# Designing a minibinder for a Panicoideae dirigent protein

This site on a dirigent protein from the Panicoideae grasses poses a double chemical problem. Its strand edges offer backbone groups that need hydrogen-bond partners, while the nonpolar side chains beside them need a close-fitting cover.

Target sequence: MHPGNCFGDTVAVDDLLTAGLAAGSAPVGRAQGTYMTGSMSRPVFVVAVTLMLAAGPYNGSTLVVAGRDDTSQPVRELAVVGGTGALRRAAGHVLWSTARVESSVHAVLQLDVHASVPAPSKTAAAELLVSSA

Starting binder: NVVAVRDLSGEGLNAWEVIDADGNLSLTLPEYLQLRPGSPPFVVIFAGVSADDDDASEAALERRARNIFRMMIGLPPLSEDEEQ

Backbone model:
């Protein structure tokens, strides 16, 4: 199939994030969002996915990942464009690759996330001190 | 300057964090995404059904969806021989 034949097709996903390669590995959250075919000539997806974390000290926090996924490349770099909860104002990148194809209906993608989260602002800290009186 | 480095593997998260003197956090988090098409919640929305009405048959859309999954994971599309 030529990429132009599916241009604009969009896949909606809600898939398990695990700490290890095996599907039975400890669950750490979910990846929720869309992949849209974004090139008339190349296997490119426009990705917008939220990583919802459900384990560890970031339980209930999210990272928002977006970018151009050219799947003809073995490793793709997408941006961390924001976060919520403990990861508010996160920025960084994700290295995105196919780790293993399990079957015709299951693949494992490796997401190597590198995110920076700035310290709370002085204004926010000052407001907390005042309101606690 | 680095103030703290934590390996979070003991908390069930294959990750580590670095906190500097100003409180800025750097997080490294290698995670695995279990991508499962072919049933909810994997849904394909076909754009414009394409420029060719022949693409609207149930068999054509099923092939299109299978090939989109293969494109997502870096595999070539199914050939007609593999399909037949």
């Amino acid at each position: 199939m030529h990429p132009g034949n599916c241009f604009g097709d969009t896949v909606a996903v809600d898939d398990l994030l695990t700490a290890g390669l095996a599907a039975g590995s400890a669950p750490v959250g979910r990846a929720q969002g869309t992949y849209m075919t974004g090139s008339m000539s190349r296997p490119v997806f426009v990705v917008a996915v939220t990583l919802m974390l459900a384990a560890g000290p970031y339980n209930g926090s999210t990272l928002v990942v977006a970018g151009r996924d050219d799947t003809s490349q073995p490793v793709r770099e997408l941006a961390v464009v924001g976060g919520t909860g403990a990861l508010r104002r996160a920025a960084g990148h994700v290295l995105w690759s196919t780790a293993r194809v399990e079957s015709s209906v299951h693949a494992v993608l490796q997401l190597d996330v590198h995110a920076s989260v700035p310290a709370p602002s002085k204004t926010a800290a000052a407001e907390l001190l005042v309101s606690s009186a | 300057n680095v103030v703290a480095v934590r390996d979070l593997s003991g908390e069930g998260l294959n990750a580590w964090e670095v906190i500097d003197a100003d409180g800025n956090l750097s997080l490294t988090l290698p995670e695995y995404l279990q991508l499962r098409p072919g049933s909810p919640p994997f849904v394909v929305i076909f754009a414009g059904v394409s420029a060719d009405d022949d693409d609207a048959s149930e068999a054509a859309l099923e092939r299109r969806a299978r090939n989109i999954f293969r494109m997502m994971i870096g595999l070539p599309p199914l050939s007609e021989d593999e399909e037949q």

The binder lays its long third strand along target A107–V117, also pairing with target L16 and T18. Its fourth strand pairs with target T10 and A12, and its helix covers target C6, Y35 and F45. All structures and binding effects here are model predictions, and experiments might show otherwise. Each variant is compared with the template, the best design so far, and every change is to the binder.

Variant 1. N24K+I45M+M71F+P77V ranks worse than the starting template. Binder F71 adds a contact with target P3, and V77 still meets target M1. K24 rests against target S116 but gives up the hydrogen bond to the target A119 backbone, one possible cost.

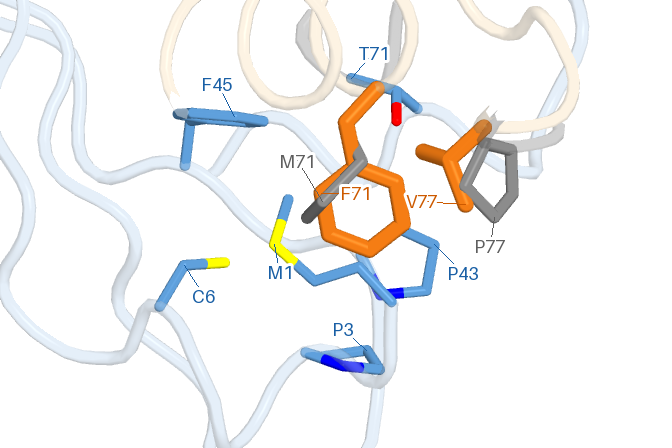
M71F+P77V near target M1, P3, C6 and F45, with old side chains gray, new ones orange and target residues blue. Each close-up shows one of several predicted models, with close polar atoms joined by dashes; some don't hold up in repeat predictions, and the text doesn't count them.

Variant 2. E11Y+Y32Q+A47K is expected to hurt. The binder's Y32 ring lies against target A19, G20, L21, V108 and Q110, whereas glutamine makes only a backbone bond to G20. The binder shifts, perhaps because a flexible amide cannot replace that broad surface.

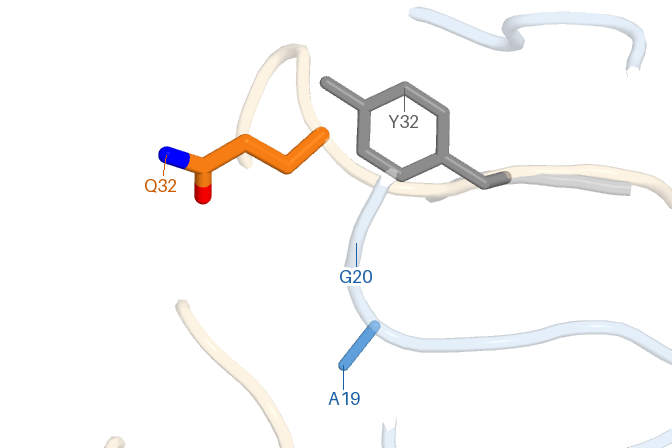
Y32Q near target A19 and G20, with the old binder laid onto the new pose.

Variant 3. Q34S+R36L+F46Y ranks about level, so the template stays. Serine keeps the backbone pairing with target L16 but loses glutamine's hydrogen bonds to target T18, L21 and H106. The contacts do not explain why this costs so little.

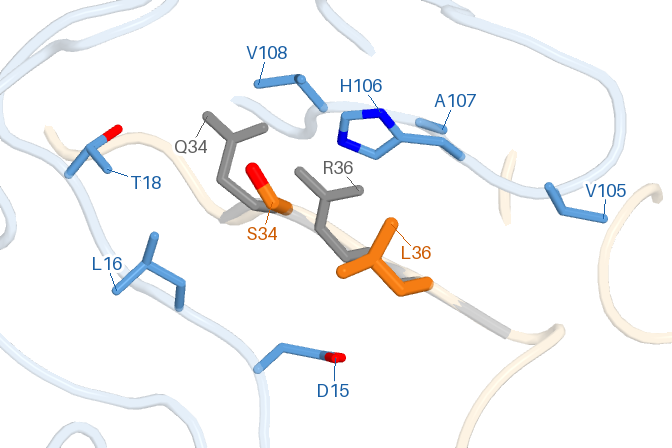
Q34S+R36L beside target D15, L16, T18 and H106.

Variant 4. With N14V+A47H+I73Q, the design ranks worse. Binder V14 loses touch with target A19. Q73 hydrogen-bonds to target T98 but puts a polar group against nonpolar target V101 and A107, which may be a poor trade.

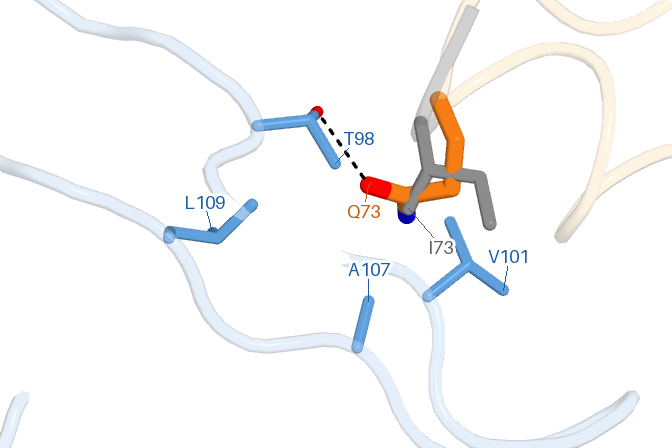
I73Q among target T98, V101, A107 and L109.

Variant 5. G23K+L33N+L35F+V44Q ranks far worse, and no reliable bound arrangement emerges. In the template, binder L33 nestles among target L17, A31, L109 and L111. Burying asparagine there is a plausible problem, as is the extra bulk of binder F35.

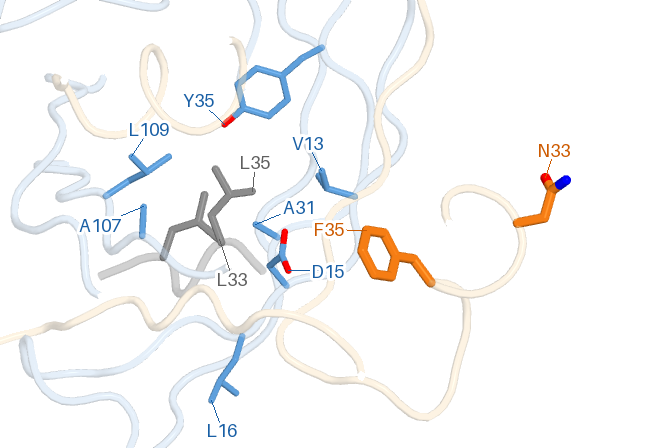
L33N+L35F laid onto the earlier design's pose, near target A31, A107 and L109.

Variant 6. L8W+D22T+S26Y+L75I makes little predicted difference and is not kept. On the third strand, Y26 gains contact with target S116, while the binder's loop positions 8 and 75 lose target Y58 and V101 respectively. These effects may cancel.

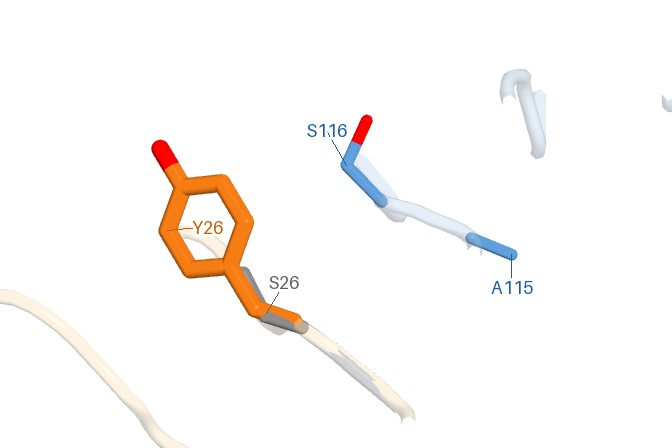
S26Y beside target A115 and S116.

Variant 7. L27I+P30S+A47N ranks better and becomes the template. S30 hydrogen-bonds to target D112, which proline only grazes, and removing proline may also suit the strand. In a loop, N47 adds a bond to the target F7 backbone, while I27 keeps the strand paired with target A115. No single change can be credited.

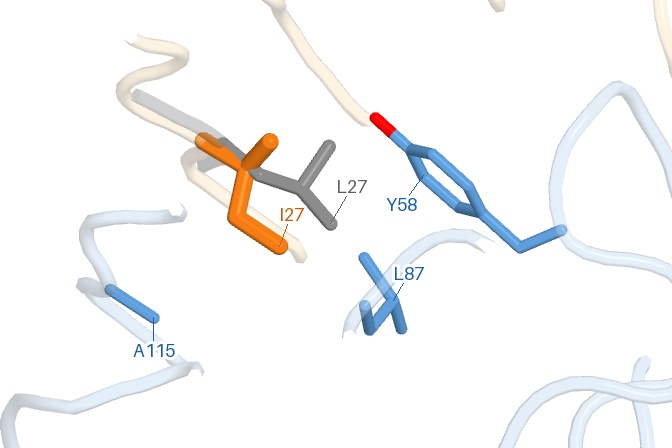
L27I near target Y58, L87 and A115.

Variant 8. E11Q+D22E+N47H leaves the ranking about the same, and the template stands. Binder H47 retains its contacts with target G8 and D9 but lacks the bond to F7, suggesting that this bond is not decisive alone.

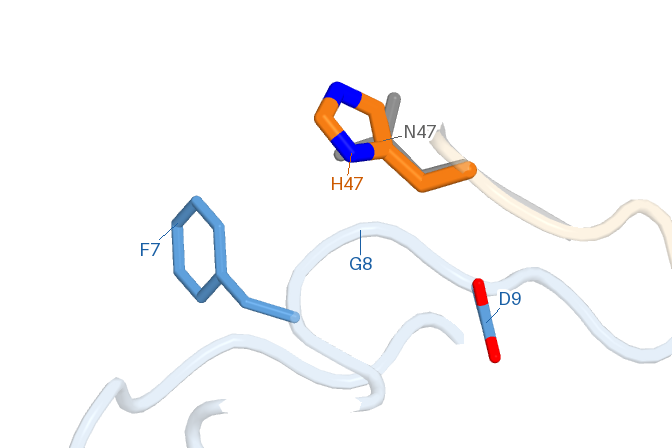
N47H beside target F7, G8 and D9.

Variant 9. L8E+E31L+M72A+L75G is expected to hurt. Charged E8 leaves target P57 and Y58, the short A72 on the helix no longer reaches target V11 and Y35, and G75 loses target V101. L31 keeps its backbone bond to target L111. Lost nonpolar cover is a likely cause.

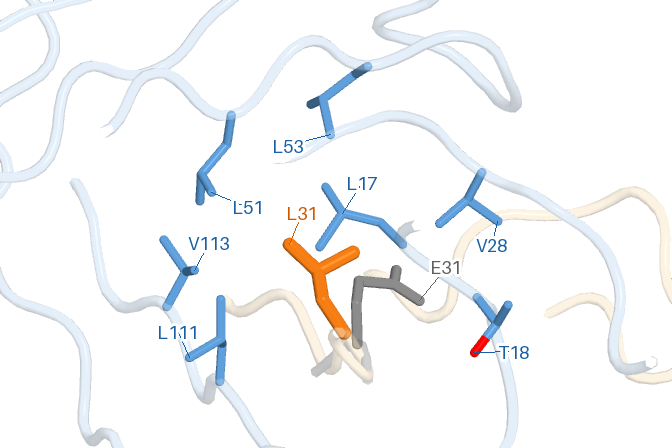
E31L near target L17, V28 and L111.

Variant 10. L13F+Q34S+I73L ranks worse. Although F13 adds contact with target P57, L73 loses target V101, and S34 again sheds glutamine's side-chain bonds. Since Q34S is tolerated in variant 3, the other changes or the combination may be responsible.

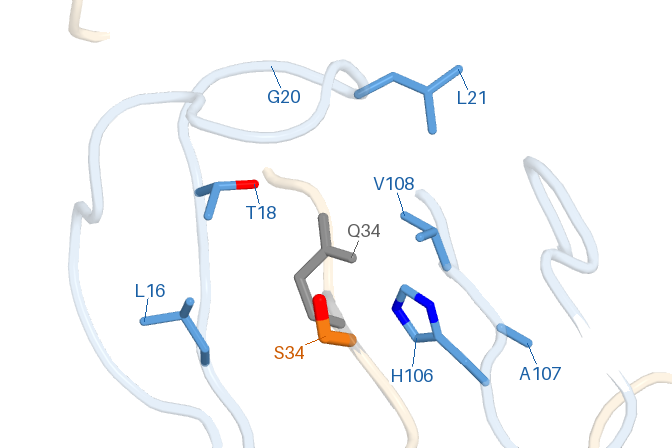
Q34S among target L16, T18, L21 and H106.

Variant 11. Y32F+R36Y+F42Y is expected to hurt badly. The binder shifts, its positions 32 and 36 lose steady contact, and Y42 keeps target V11 but not V13. Even an added or removed hydroxyl may matter here, though the rearrangement obscures which change is at fault.

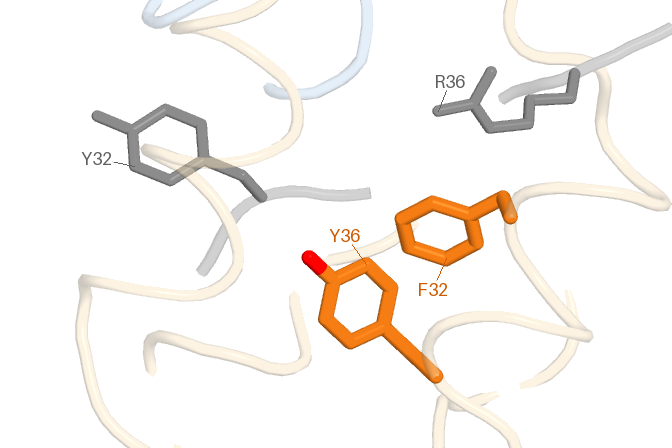
Y32F+R36Y, with the old binder laid onto the new pose and no target residue near enough to draw.

Variant 12. For L29F+L35S+R64L+I73V, the ranking is far worse. Binder positions 29 and 35 lose their backbone pairing with target V113 and A107, and L64 cannot form arginine's salt bridge with target D9. V73 keeps its contacts, so the disrupted strand and lost charge are likelier causes.

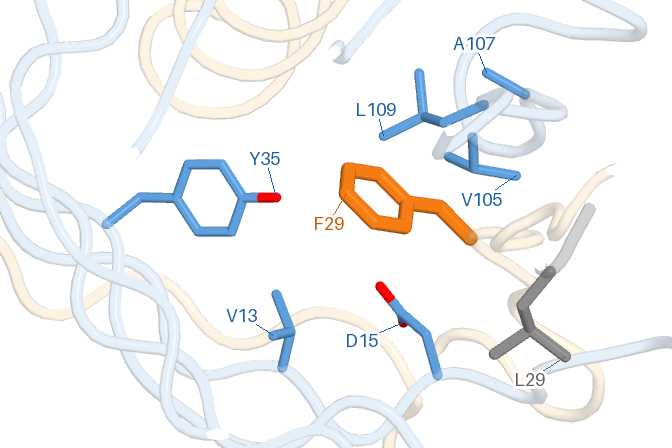
L29F with target V13, Y35, A107 and L109, the old binder laid onto the new pose.

Variant 13. L25I+E31A+R36M is expected to help, and all three changes are carried forward. I25 and A31 keep their backbone bonds to target V117 and L111 while losing some packing, and M36 still meets target H106. The contacts do not explain the gain. Isoleucine's preference for strands or the removal of two charges might contribute.

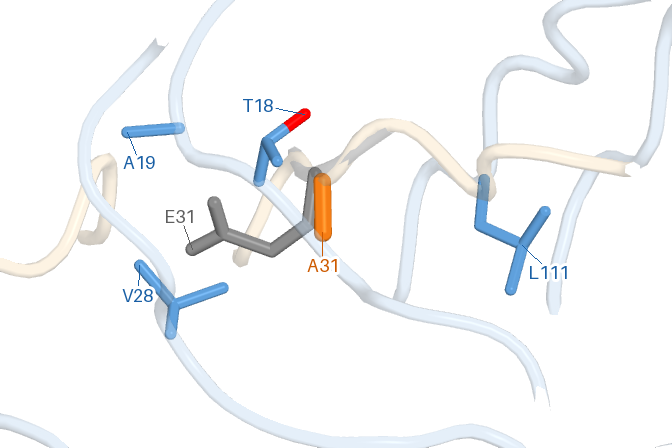
E31A near target T18, V28 and L111.

Variant 14. D22M+I27N+S30D+L33D ranks far worse. The binder moves, and none of the changed residues holds a steady contact. In the template's arrangement, D33 would bury a charge among target L17, W96 and L109, and D30 would face the like charge of target D112. Both are probably unfavorable.

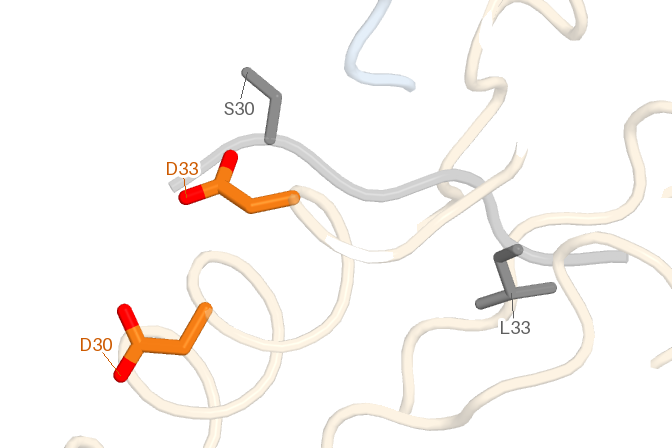
S30D+L33D, with the old binder laid onto the new pose and no target residue within drawing range.

Variant 15. L13I+I27L+S30L+P41N ranks better, giving a new template. Unlike proline, N41 has a backbone NH, and it bonds to the target D14 backbone through both main chain and side chain, plausibly extending the fourth strand's pairing. L30 trades the bond to target D112 for contact with target Q110. The restored L27 still meets target Y58, and I13 retains only target V28.

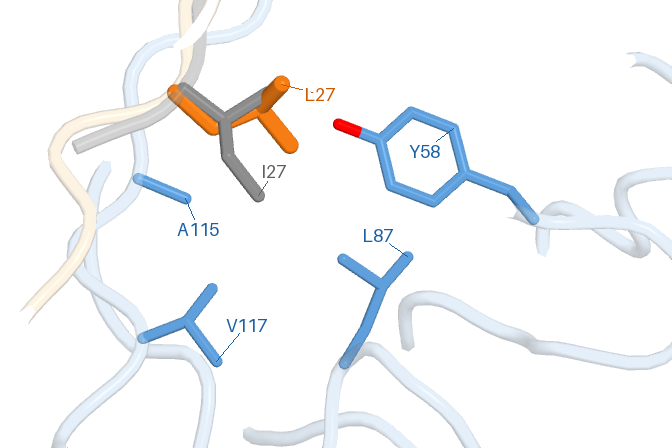
I27L near target Y58, A115 and V117.

Variant 16. L27F+Y32V+L35V is expected to hurt greatly. The third strand slips by two residues: binder positions 27, 32 and 35 now pair with target V113, L16 and V105 instead of A115, T18 and A107. Side-chain shape seems to help set the strand's alignment.

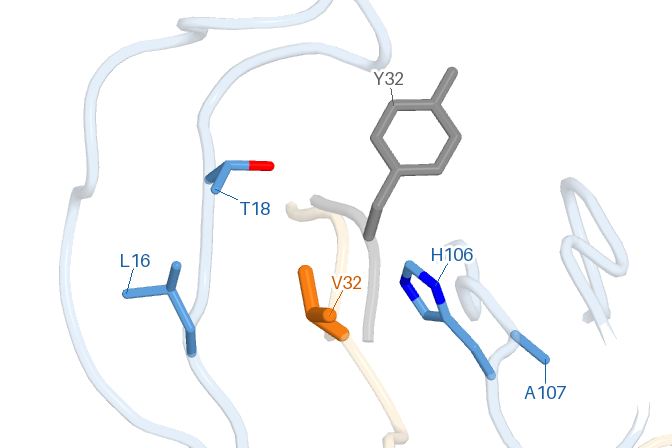
Y32V near target L16, T18 and H106, with the old binder laid onto the new pose.

Variant 17. E17W+L27Q+P37A+N47H ranks far worse. W17 exchanges a hydrogen bond to target Y58 for contact with target L128. Q27 bonds to Y58 instead, but places an amide in largely nonpolar surroundings. That may be costly, though the contacts do not fully explain so large a drop.

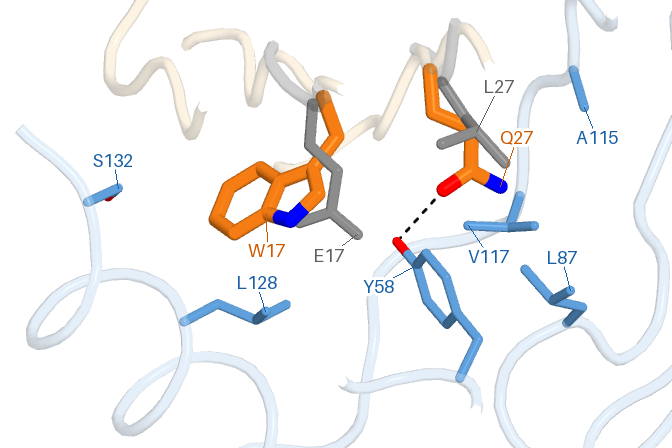
E17W+L27Q near target Y58, L87, V117 and L128.

The best design is variant 15, which ranks far better than the start and has a confidently predicted interface. It carries L13I+L25I+P30L+E31A+R36M+P41N+A47N.

Final binder: NVVAVRDLSGEGINAWEVIDADGNISLTLLAYLQLMPGSPNFVVIFNGVSADDDDASEAALERRARNIFRMMIGLPPLSEDEEQ

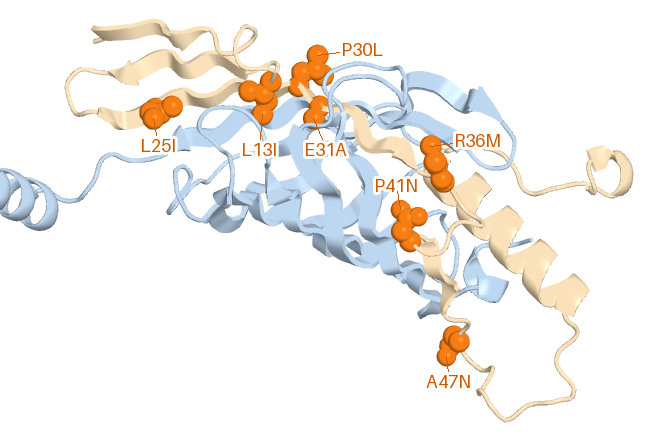
The final complex, with the target pale blue, the binder pale orange and side chains that differ from the start as orange spheres.

The predictions favor a binder that satisfies the target's strand edges and covers the nonpolar surface beside them, although grouped changes leave each position's role an inference. On the binder's third strand, they favor leucine or isoleucine at 27, leucines at 29, 33 and 35, and tyrosine at 32. Around its fourth strand, they favor F42 against target V11 and V13, with asparagines at 41 and 47 bonding to target backbone. On its helix, they favor R64 opposite target D9 and sizable nonpolar residues at 72 and 73. Binder positions 30, 31 and 36 allow some variety, and the prolines at 30 and 41 appear dispensable. The predictions disfavor polar or charged side chains at binder 27 and 33, reshaping the strand's central anchors, and trimming the helix's nonpolar cover.